Our target is a bacterial stress responsive protein, and this is its sequence: MIRHVVFFKFKPESAADRTEVLDQLRALPDKINVIRSFEVGEDVLHSARSWDAVLIAAYDDLQALDIYTRHDDHVEVALKLREICDAVASVDFEY

The binder is an antibody Fv, which starts out as follows: VH: QVQLLESGAVLARPGTSVKISCKASGFSITYEINHWVKQRPGQGLEWIGGNRVYFEETMYDPKFQGRVTITADTSTSTVFMELSSLRSEDTAVYYCARNEKWYIAYWGQGTLVTVSS VL: DIQMTQSPSSLSASVGDRVTITCKASQDIRKWVSWYQQKPEKAPKSLIYYASWRADGVPSRFSGSGSGTDYTLTISSLQPEDFATYYCLQNGYSPWTFGGGTKVEIK

Predicted structure:
């Protein structure tokens, strides 16, 4: 199986938009059937090394992750996230 | 630093074959589409095909099906295009290119193939 | 195959003009269109993807729009370095198909 972990750091000027975009991200499991698990969390510690939000998701294999990545509904949300974030980081690993 | 470096220009005779190499650096050729694009002198861009090595998928435009073969060697990070039964209209610049998720993001410098009798 | 009809095939414009180039797809391509700039004897350079998103490092005077079958590349204030040929590409369905190109000449 593949674990997909993505960290988000929002632009300060985009704070008003982040709730709506994160809710759109949370809606993807209803639209994309290759998603096995999908958690979206917002940071609560606010430390010097903290990021602002995380996606933790699972897929059966790299083919399922690819279907997710290229899915129209995911692309729409991913591009909105690109617009409101200063940085995005990810790790994809087998488990 | 993402780079695509193609092999040098080719002079070829009609009826022969040519194989162009494209060496990639700064990324893996395994997961994203490795594209090939043709451009005749003074003409537009024409998609030939592409391959996704990990998924064992190769796609060709029907206009090239049967004459073109796209392959890859992941151990050398090199993609190849072989074009057979060359004819004068195959005189063109051939670009290798790399997809980045949703579009063609990086291009090689192009390889001129000249077919003359 | 999806045909991409790009227009105009060429145009001449002055520095500072707003330039609009269109591509019409023979069927709905769901915003899967990208735009490329090519200068003489150079490889193409990516400008726009997914109809409206600028590739990294592309000046903000380049923008894209459209949905369904009708897509547009706009240069809001033409600069001397924008002399080039522009191509649309539909990349939603195999085989991927380029438009015929638009040559932009600066007066």
């Amino acid at each position: 199986m593949i674990r997909h972990v993505v960290f988000f750091k929002f632009k300060p000027e985009s704070a008003a938009d982040r709730t709506e975009v994160l809710d759109q991200l949370r809606a993807l499991p209803d639209k994309i059937n290759v998603i096995r698990s999908f958690e979206v969390g917002e940071d609560v510690l606010h430390s010097a090394r903290s990021w602002d939000a995380v996606l933790i998701a699972a897929y059966d294999d790299l083919q399922a992750l690819d279907i997710y990545t290229r899915h129209d509904d995911h692309v729409e949300v991913a591009l909105k996230l690109r617009e409101i974030c200063d940085a995005v980081a990810s790790v994809d690993f087998e488990y | 630093q993402v780079q695509l470096l193609e092999s040098g220009a080719v002079l070829a005779r009609p009826g022969t074959s040519v194989k162009i190499s494209c060496k990639a650096s700064g990324f893996s050729i395994t997961y994203e589409i490795n594209h090939w694009v043709k451009q005749r002198p003074g003409q537009g861009l024409e998609w030939i095909g592409g391959n996704r090595v990990y998924f064992e998928e190769t796609m060709y435009d029907p206009k090239f099906q049967g004459r073109v073969t796209i392959t890859a060697d992941t151990s050398t990070s090199t993609v190849f295009m072989e074009l057979s039964s060359l004819r004068s209209e195959d005189t063109a610049v051939y670009y290798c290119a790399r997809n980045e998720k949703w579009y063609i993001a990086y291009w090689g410098q192009g390889t001129l193939v000249t077919v003359s009798s | 195959d999806i045909q991409m009809t790009q227009s105009p095939s060429s145009l001449s414009a002055s520095v500072g003009d707003r330039v609009t180039i269109t591509c019409k797809a023979s069927q709905d391509i769901r915003k899967w269109v990208s735009w490329y700039q090519q200068k003489p004897e150079k490889a193409p350079k990516s400008l726009i993807y997914y109809a409206s998103w600028r590739a990294d490092g592309v000046p903000s005077r380049f923008s894209g729009s459209g949905s369904g079958t009708d897509y547009t590349l706009t240069i809001s204030s033409l600069q001397p370095e924008d002399f080039a040929t522009y191509y649309c590409l539909q990349n939603g369905y195999s085989p991927w198909t380029f438009g015929g190109g638009t040559k932009v000449e600066i007066k």

The site is a helical surface running from Leu62 to Glu83 of the target. I number each chain sequentially, without an antibody numbering scheme, and mark the binder's residues VH or VL; unmarked residues are the target's. All structures and binding effects here are computed estimates, untested by experiment.

At one end of the site, VH Tyr31, VH Tyr54 and VH Phe55 gather around Leu62, while VH Arg52 pairs with Asp66 and VH Glu32 with Arg70. In the middle, VH Trp102 and VL Trp32, VL Tyr49, VL Tyr50 and VL Trp53 cover the hydrophobic patch around Val75 and Leu79. Along its edge, VL Arg30, VL Lys31 and VL Asp56 form salt bridges with Asp72, Glu76 and Arg82, respectively. Each variant is built on the best design so far, the template, and compared with it.

VH Phe55→Gln is predicted to be strongly unfavorable for binding. In the template, this CDR-H2 ring lies against Leu62, Gln63 and Asp66. The variant cannot be placed on the target with confidence, so we have no new contacts to read. A flexible, polar amide is probably a poor substitute for a broad nonpolar face.

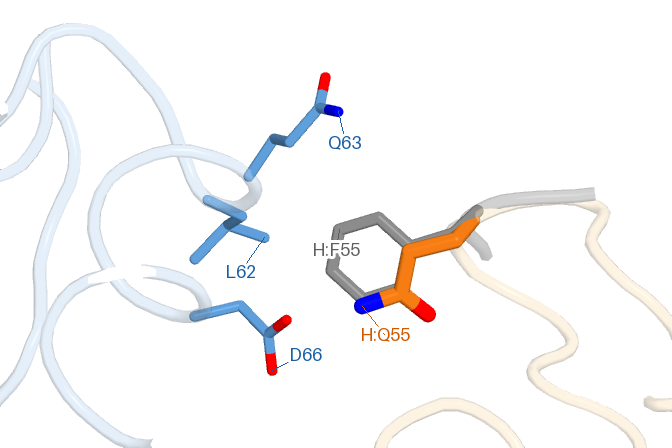
VH Phe55→Gln is overlaid on the template's pose near Leu62, Gln63 and Asp66, with the old side chain gray, the new one orange and target residues blue. Throughout, dashed lines are the polar contacts of just the one model drawn; some don't hold up in repeat predictions, and the text doesn't count them.

The VH Phe55→His/VL Trp32→Ser/VL Arg54→Phe variant shows much poorer predicted binding, again without a reliable pose. Histidine keeps a ring beside Leu62, but a smaller, more polar one. Serine gives up the indole that hydrogen-bonds to Asp72 and rests on Val75, and VL Arg54 had a backbone hydrogen bond with Arg82. Any of these changes could contribute.

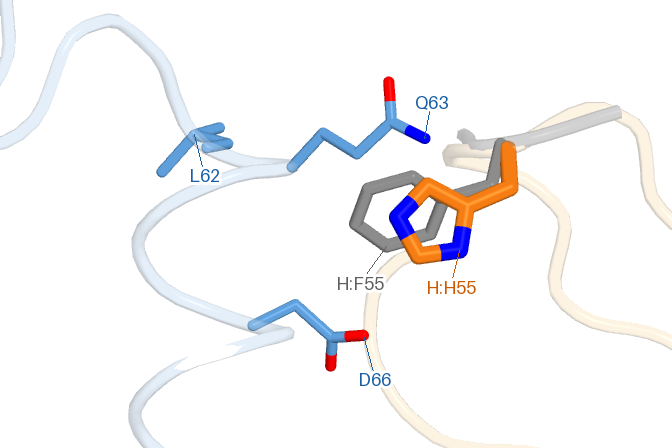
VH Phe55→His is overlaid on the template's pose beside Leu62, Gln63 and Asp66.

Applied to the template, VH Tyr54→Gln/VH Glu100→Asp is expected to disfavor binding heavily. VH Tyr54 sits against Leu62, whereas VH Glu100, in CDR-H3, has no stable contact. No dependable complex emerges. Losing nonpolar cover for Leu62 is a plausible cause, though the shorter acid might also disturb its loop.

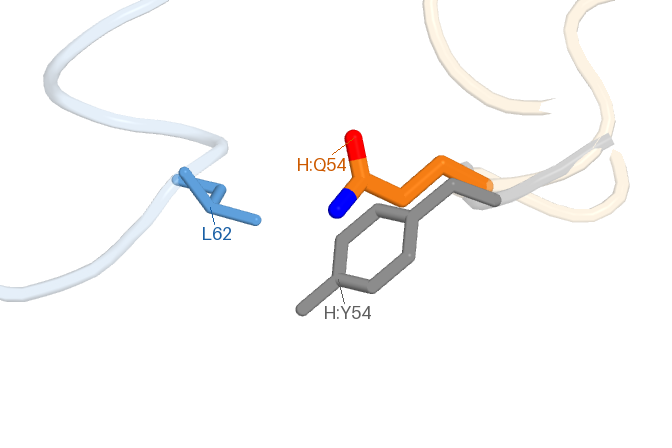
VH Tyr54→Gln is superimposed on the template's pose next to Leu62.

VL Trp32→Tyr is highly unfavorable for modeled binding. The CDR-L1 tryptophan both donates a hydrogen bond to Asp72 and contacts Val75. Tyrosine could in principle do either job, with a different reach, but the pose is too uncertain to show what goes amiss in this template.

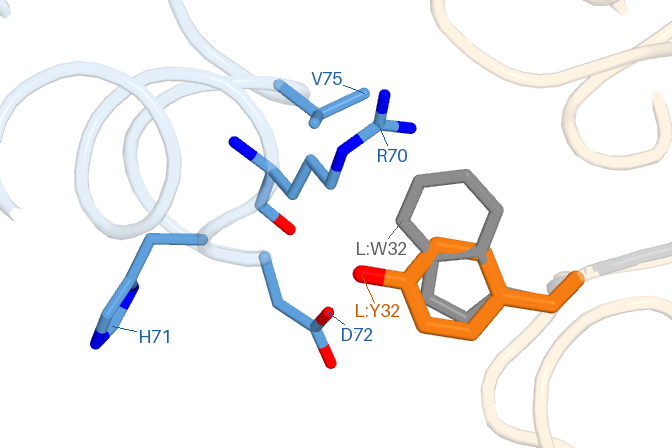
VL Trp32→Tyr is laid over the template's pose near Arg70, His71, Asp72 and Val75.

The VH Asn99→Lys variant shows far weaker predicted binding. The asparagine only grazes Arg70, and the variant has no trustworthy pose. My inference is that a long, positive side chain is unwelcome so near an arginine, particularly with VH Arg52 already close by.

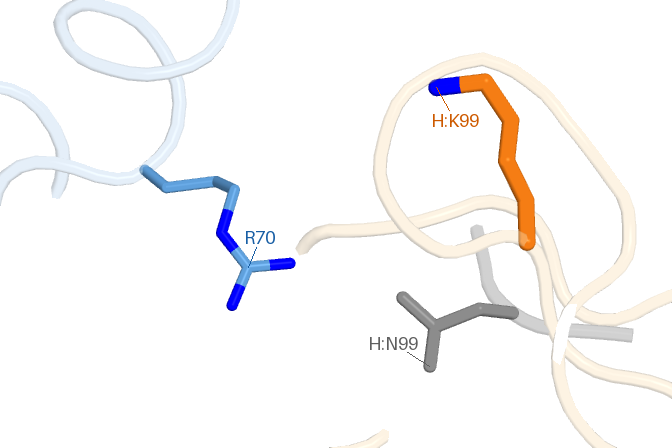
VH Asn99→Lys is shown with Arg70.

On the same template, VH Tyr31→Lys/VH Tyr54→Leu/VL Arg30→Phe sharply disfavors computed binding. It replaces both tyrosines at Leu62, one with a charge and one with an aliphatic group, and removes the arginine that pairs with Asp72. With separate parts of the interface altered and no convincing pose, we cannot apportion the loss.

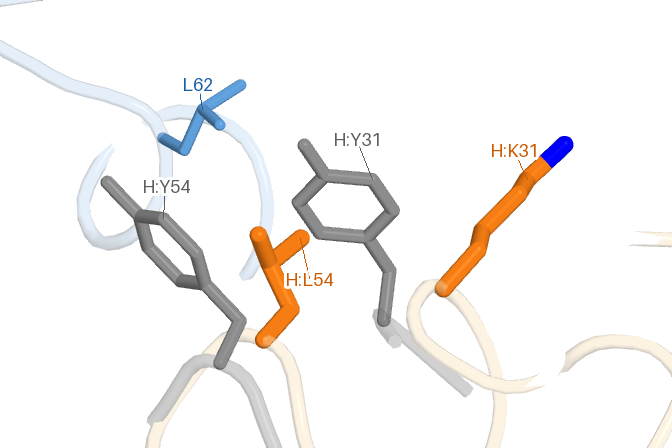
VH Tyr31→Lys/VH Tyr54→Leu is overlaid on the template's pose around Leu62.

VH Lys101→Glu/VL Trp53→Tyr is predicted to be favorable for binding. The lysine had a backbone hydrogen bond with Arg70, and the glutamate makes no lasting contact in this model. In CDR-L2, tyrosine lies against Leu79 and Glu83 just as tryptophan did. The contacts therefore don't explain the gain, although reversing a positive charge near the target's arginines may help. Both mutations enter the template.

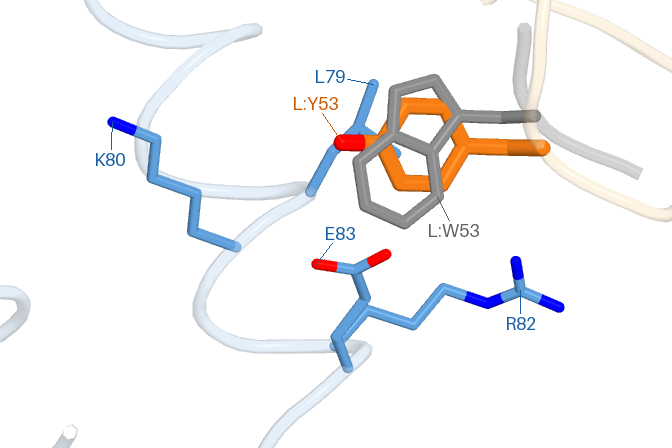
VL Trp53→Tyr is shown with Leu79, Lys80, Arg82 and Glu83.

Built on this new template, the VL Trp32→Tyr variant shows essentially unchanged predicted binding. Tyrosine keeps the hydrogen bond to Asp72 and leans on that residue instead of Val75, while VH Trp102 loses its hydrogen bond to the Thr69 backbone. This same mutation was very costly earlier, so its effect seems to depend on the surrounding sequence. We keep the tryptophan.

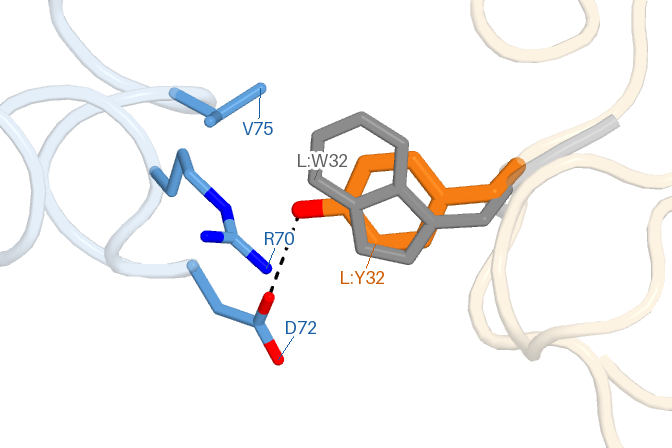
VL Trp32→Tyr is shown near Arg70, Asp72 and Val75.

Applied to the template, VL Arg30→Val/VL Tyr49→His/VL Tyr53→Ile strongly disfavors modeled binding. Valine cannot pair with Asp72. Histidine, at a framework position, loses the tyrosine's contact with Leu79 and its hydrogen bond to Arg82. Isoleucine touches Glu83 but no longer Leu79. The unchanged VH Trp102, VL Lys31 and VL Trp32 also lose their polar links to Thr69, Glu76 and Asp72, which suggests a general loosening of the interface.

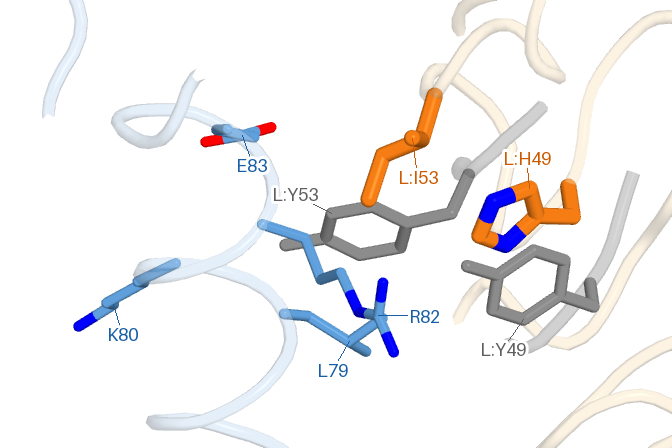
VL Tyr53→Ile/VL Tyr49→His is shown with Leu79, Lys80, Arg82 and Glu83.

VL Tyr53→Met is about neutral for predicted binding. Methionine stays on Leu79 and lets go of Glu83. Covering the leucine may be this position's main job, and a flexible nonpolar chain can apparently do it. With nothing gained, tyrosine stays.

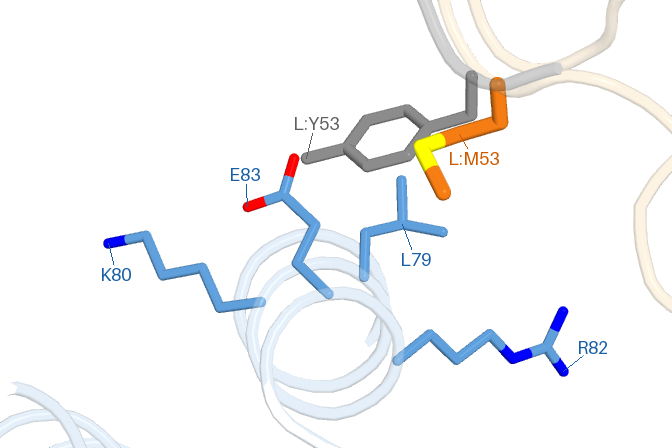
VL Tyr53→Met is shown alongside Leu79, Lys80, Arg82 and Glu83.

The VH Asn99→Asp/VH Trp102→Tyr/VL Ile29→Val variant shows better predicted binding. Only VH position 102 engages the target, where tyrosine preserves the hydrogen bond to the Thr69 backbone and the packing against Val75 and Leu79, but drops Ala78. The smaller ring may fit more easily, or the aspartate may suit the positive charge around Arg70. No mutation is isolated here, and all three are carried forward.

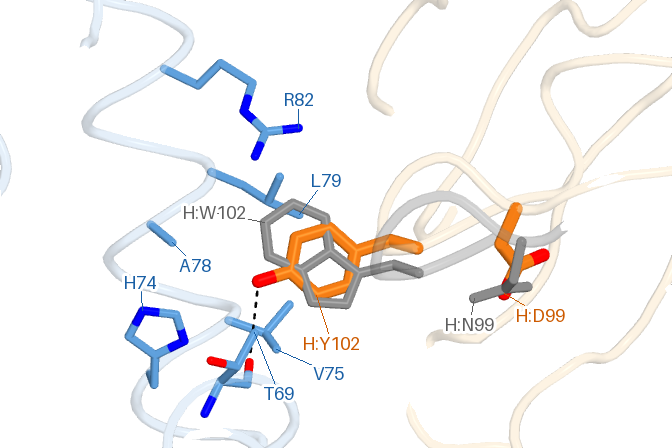
VH Trp102→Tyr/VH Asn99→Asp is shown with Thr69, His74, Val75, Ala78, Leu79 and Arg82.

Introduced into that template, VH Tyr102→Arg is expected to disfavor binding. Arginine finds a salt bridge with Asp72, but abandons Val75, Leu79 and the Thr69 backbone. Since VL Arg30 already serves Asp72, another charged partner probably cannot repay the loss of a ring on the hydrophobic patch.

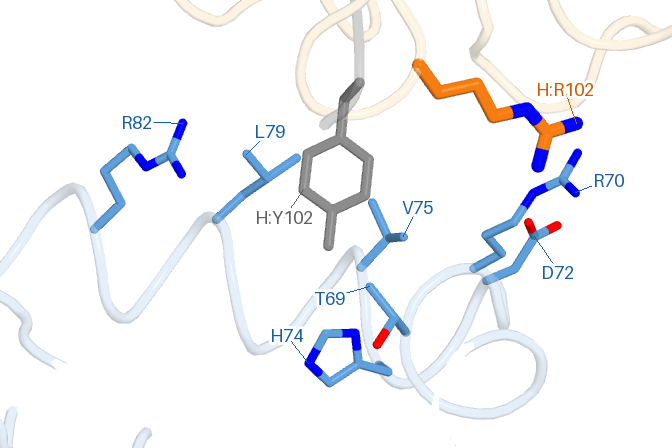
VH Tyr102→Arg is shown among Thr69, Arg70, Asp72, His74, Val75, Leu79 and Arg82.

VL Ser52→Arg/VL Arg54→Leu/VL Gly92→Asn is roughly neutral for computed binding. None of the original residues holds a steady contact in the current template, and of their replacements only VL Arg52 makes one, a salt bridge with Glu83. Ion pairs at an exposed rim compete with water and often add little, which may be the case here. The template is unchanged.

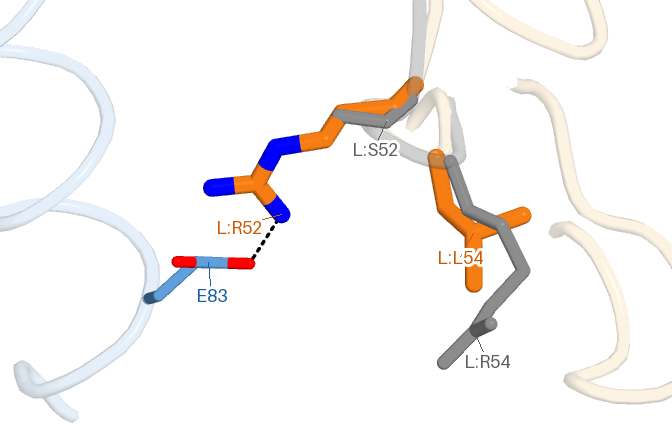
VL Ser52→Arg/VL Arg54→Leu is shown with Glu83.

The VH Tyr54→Leu variant shows improved predicted binding. Leucine rests on Leu62 as tyrosine did, and the gain comes even though VH Glu32 loses its salt bridge with Arg70. A compact aliphatic group may simply fit the target's leucine better. This mutation also appeared in an earlier, much poorer triple variant, so that loss probably came from its companions or that background. It now joins the template.

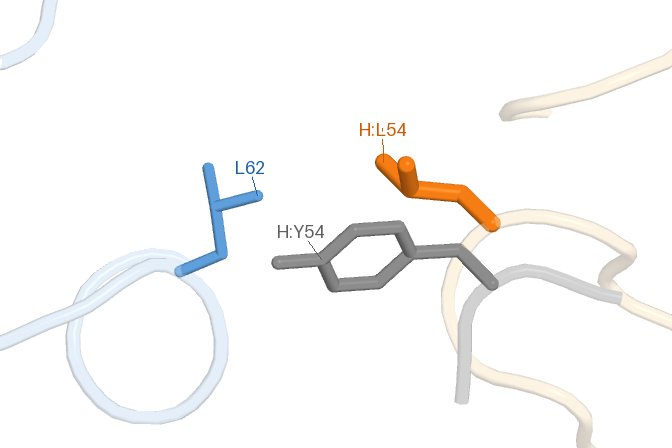
VH Tyr54→Leu is shown against Leu62.

Applied to the updated template, VH Ile33→Arg/VH Ala105→Gly/VL Val33→Leu is close to binding-neutral in the prediction. These positions make no persistent contact with the target before or after, consistent with the small effect. We leave them as they were.

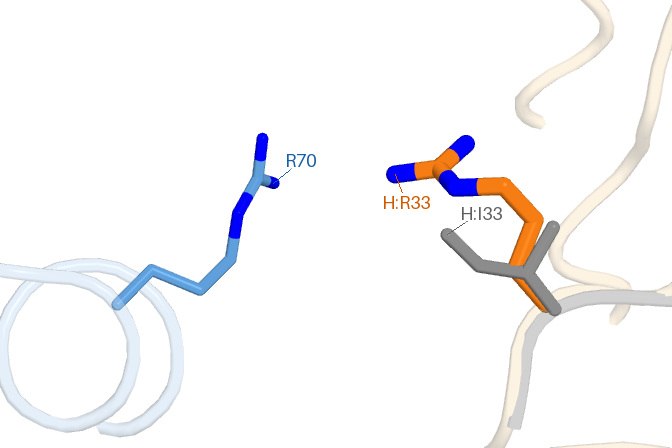
VH Ile33→Arg is shown with Arg70.

VH Phe55→Leu/VL Arg30→Lys/VL Tyr50→Lys is predicted to be unfavorable for binding. Leucine keeps Leu62 and Asp66 but loses Gln63, and VL Lys30 preserves the salt bridge with Asp72. VL Lys50 still lies along Val75 and Leu79, yet lacks the tyrosine's hydrogen bond to Glu76. Nearby, VL Lys31 disengages from Glu76 and VL Trp32 loses its hydrogen bond to Asp72. Crowding lysines together may unsettle this network, though the heavy-chain change could matter too.

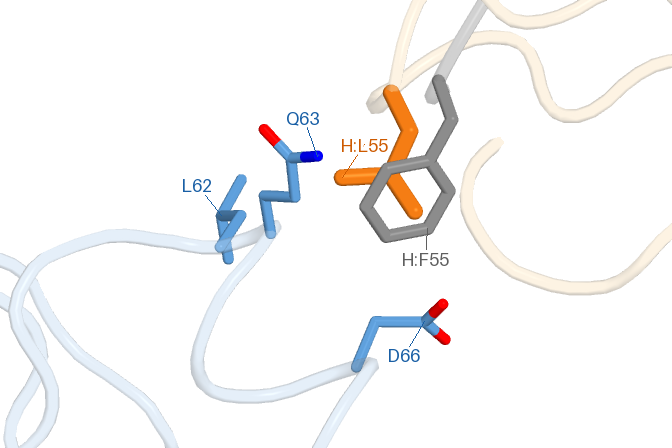
VH Phe55→Leu is shown with Leu62, Gln63 and Asp66.

The VH Tyr31→Asn/VL Arg30→Phe variant shows much poorer modeled binding. By now VH Tyr31 only brushes Asp66 and Thr69, and asparagine makes no stable contact. Phenylalanine trades the salt bridge with Asp72 for a glancing touch. That lost charge pair is the likelier explanation, since every variant lacking a positive residue here fares very poorly, but each of them also carries other mutations.

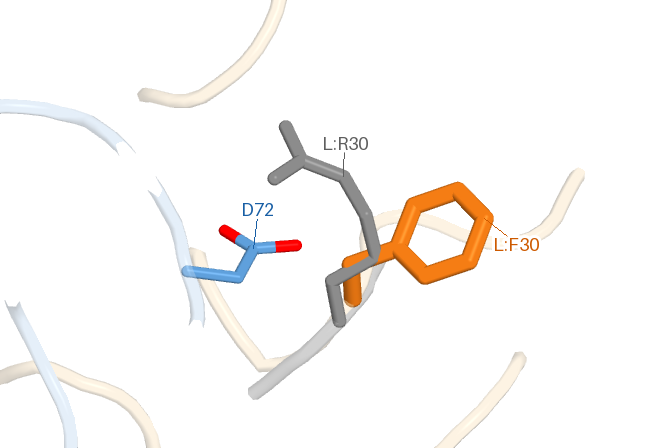
VL Arg30→Phe is shown beside Asp72.

On the template, VH Tyr102→Phe/VL Tyr49→Trp/VL Tyr53→Glu disfavors predicted binding. VH Tyr102, which in this template lies against Val75, Leu79 and Arg82, gives way to a ring on Thr69 and Val75. VL Trp49 touches Leu79 but loses the hydrogen bond to Arg82, and VL Glu53 keeps Leu79 while losing Glu83, a like charge. A salt bridge that VH Glu101 has by this stage formed with Arg82 also disappears. A weakened hold on Arg82 is a reasonable reading of the combined effect.

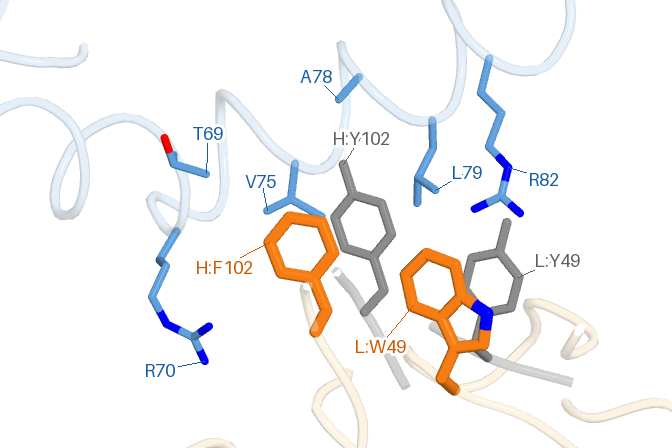
VH Tyr102→Phe/VL Tyr49→Trp is shown with Thr69, Arg70, Val75, Ala78, Leu79 and Arg82.

The best design overall carries VH Tyr54→Leu/VH Asn99→Asp/VH Lys101→Glu/VH Trp102→Tyr/VL Ile29→Val/VL Trp53→Tyr. It is predicted to bind far better than the starting antibody, and its interface is modeled with confidence. Here is its sequence: VH: QVQLLESGAVLARPGTSVKISCKASGFSITYEINHWVKQRPGQGLEWIGGNRVLFEETMYDPKFQGRVTITADTSTSTVFMELSSLRSEDTAVYYCARDEEYYIAYWGQGTLVTVSS VL: DIQMTQSPSSLSASVGDRVTITCKASQDVRKWVSWYQQKPEKAPKSLIYYASYRADGVPSRFSGSGSGTDYTLTISSLQPEDFATYYCLQNGYSPWTFGGGTKVEIK

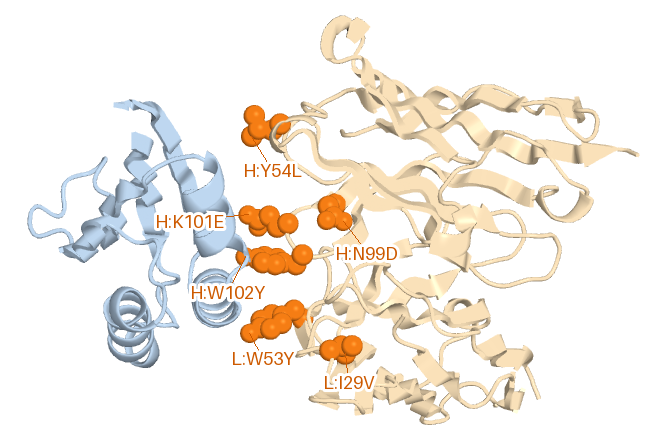
The whole final complex is shown with the target pale blue, the binder pale orange and the side chains that differ from the start as orange spheres.

So what does this target want? The predictions favor nonpolar cover for Leu62, with phenylalanine at VH 55 and leucine at VH 54. Over Val75 and Leu79 they favor aromatic rings: tyrosines at VH 102, VL 50 and VL 53, where methionine is also tolerated, and tryptophan at VL 32, the safer choice across templates. Around that core they favor complementary charges, with VH Arg52 at Asp66, VL Arg30 at Asp72, VL Lys31 at Glu76 and VH Glu101 at Arg82. Hydrogen bonds complete the fit, from VL Trp32 to Asp72, VL Tyr50 to Glu76 and VL Tyr49 to Arg82.

The same predictions argue against polar replacements at Leu62, a lysine at VH 99 near Arg70, and, less directly, losing the positive partner of Asp72. They also discourage trading the central ring at VH 102 for a salt bridge, and suggest little return from an extra ion pair at the rim.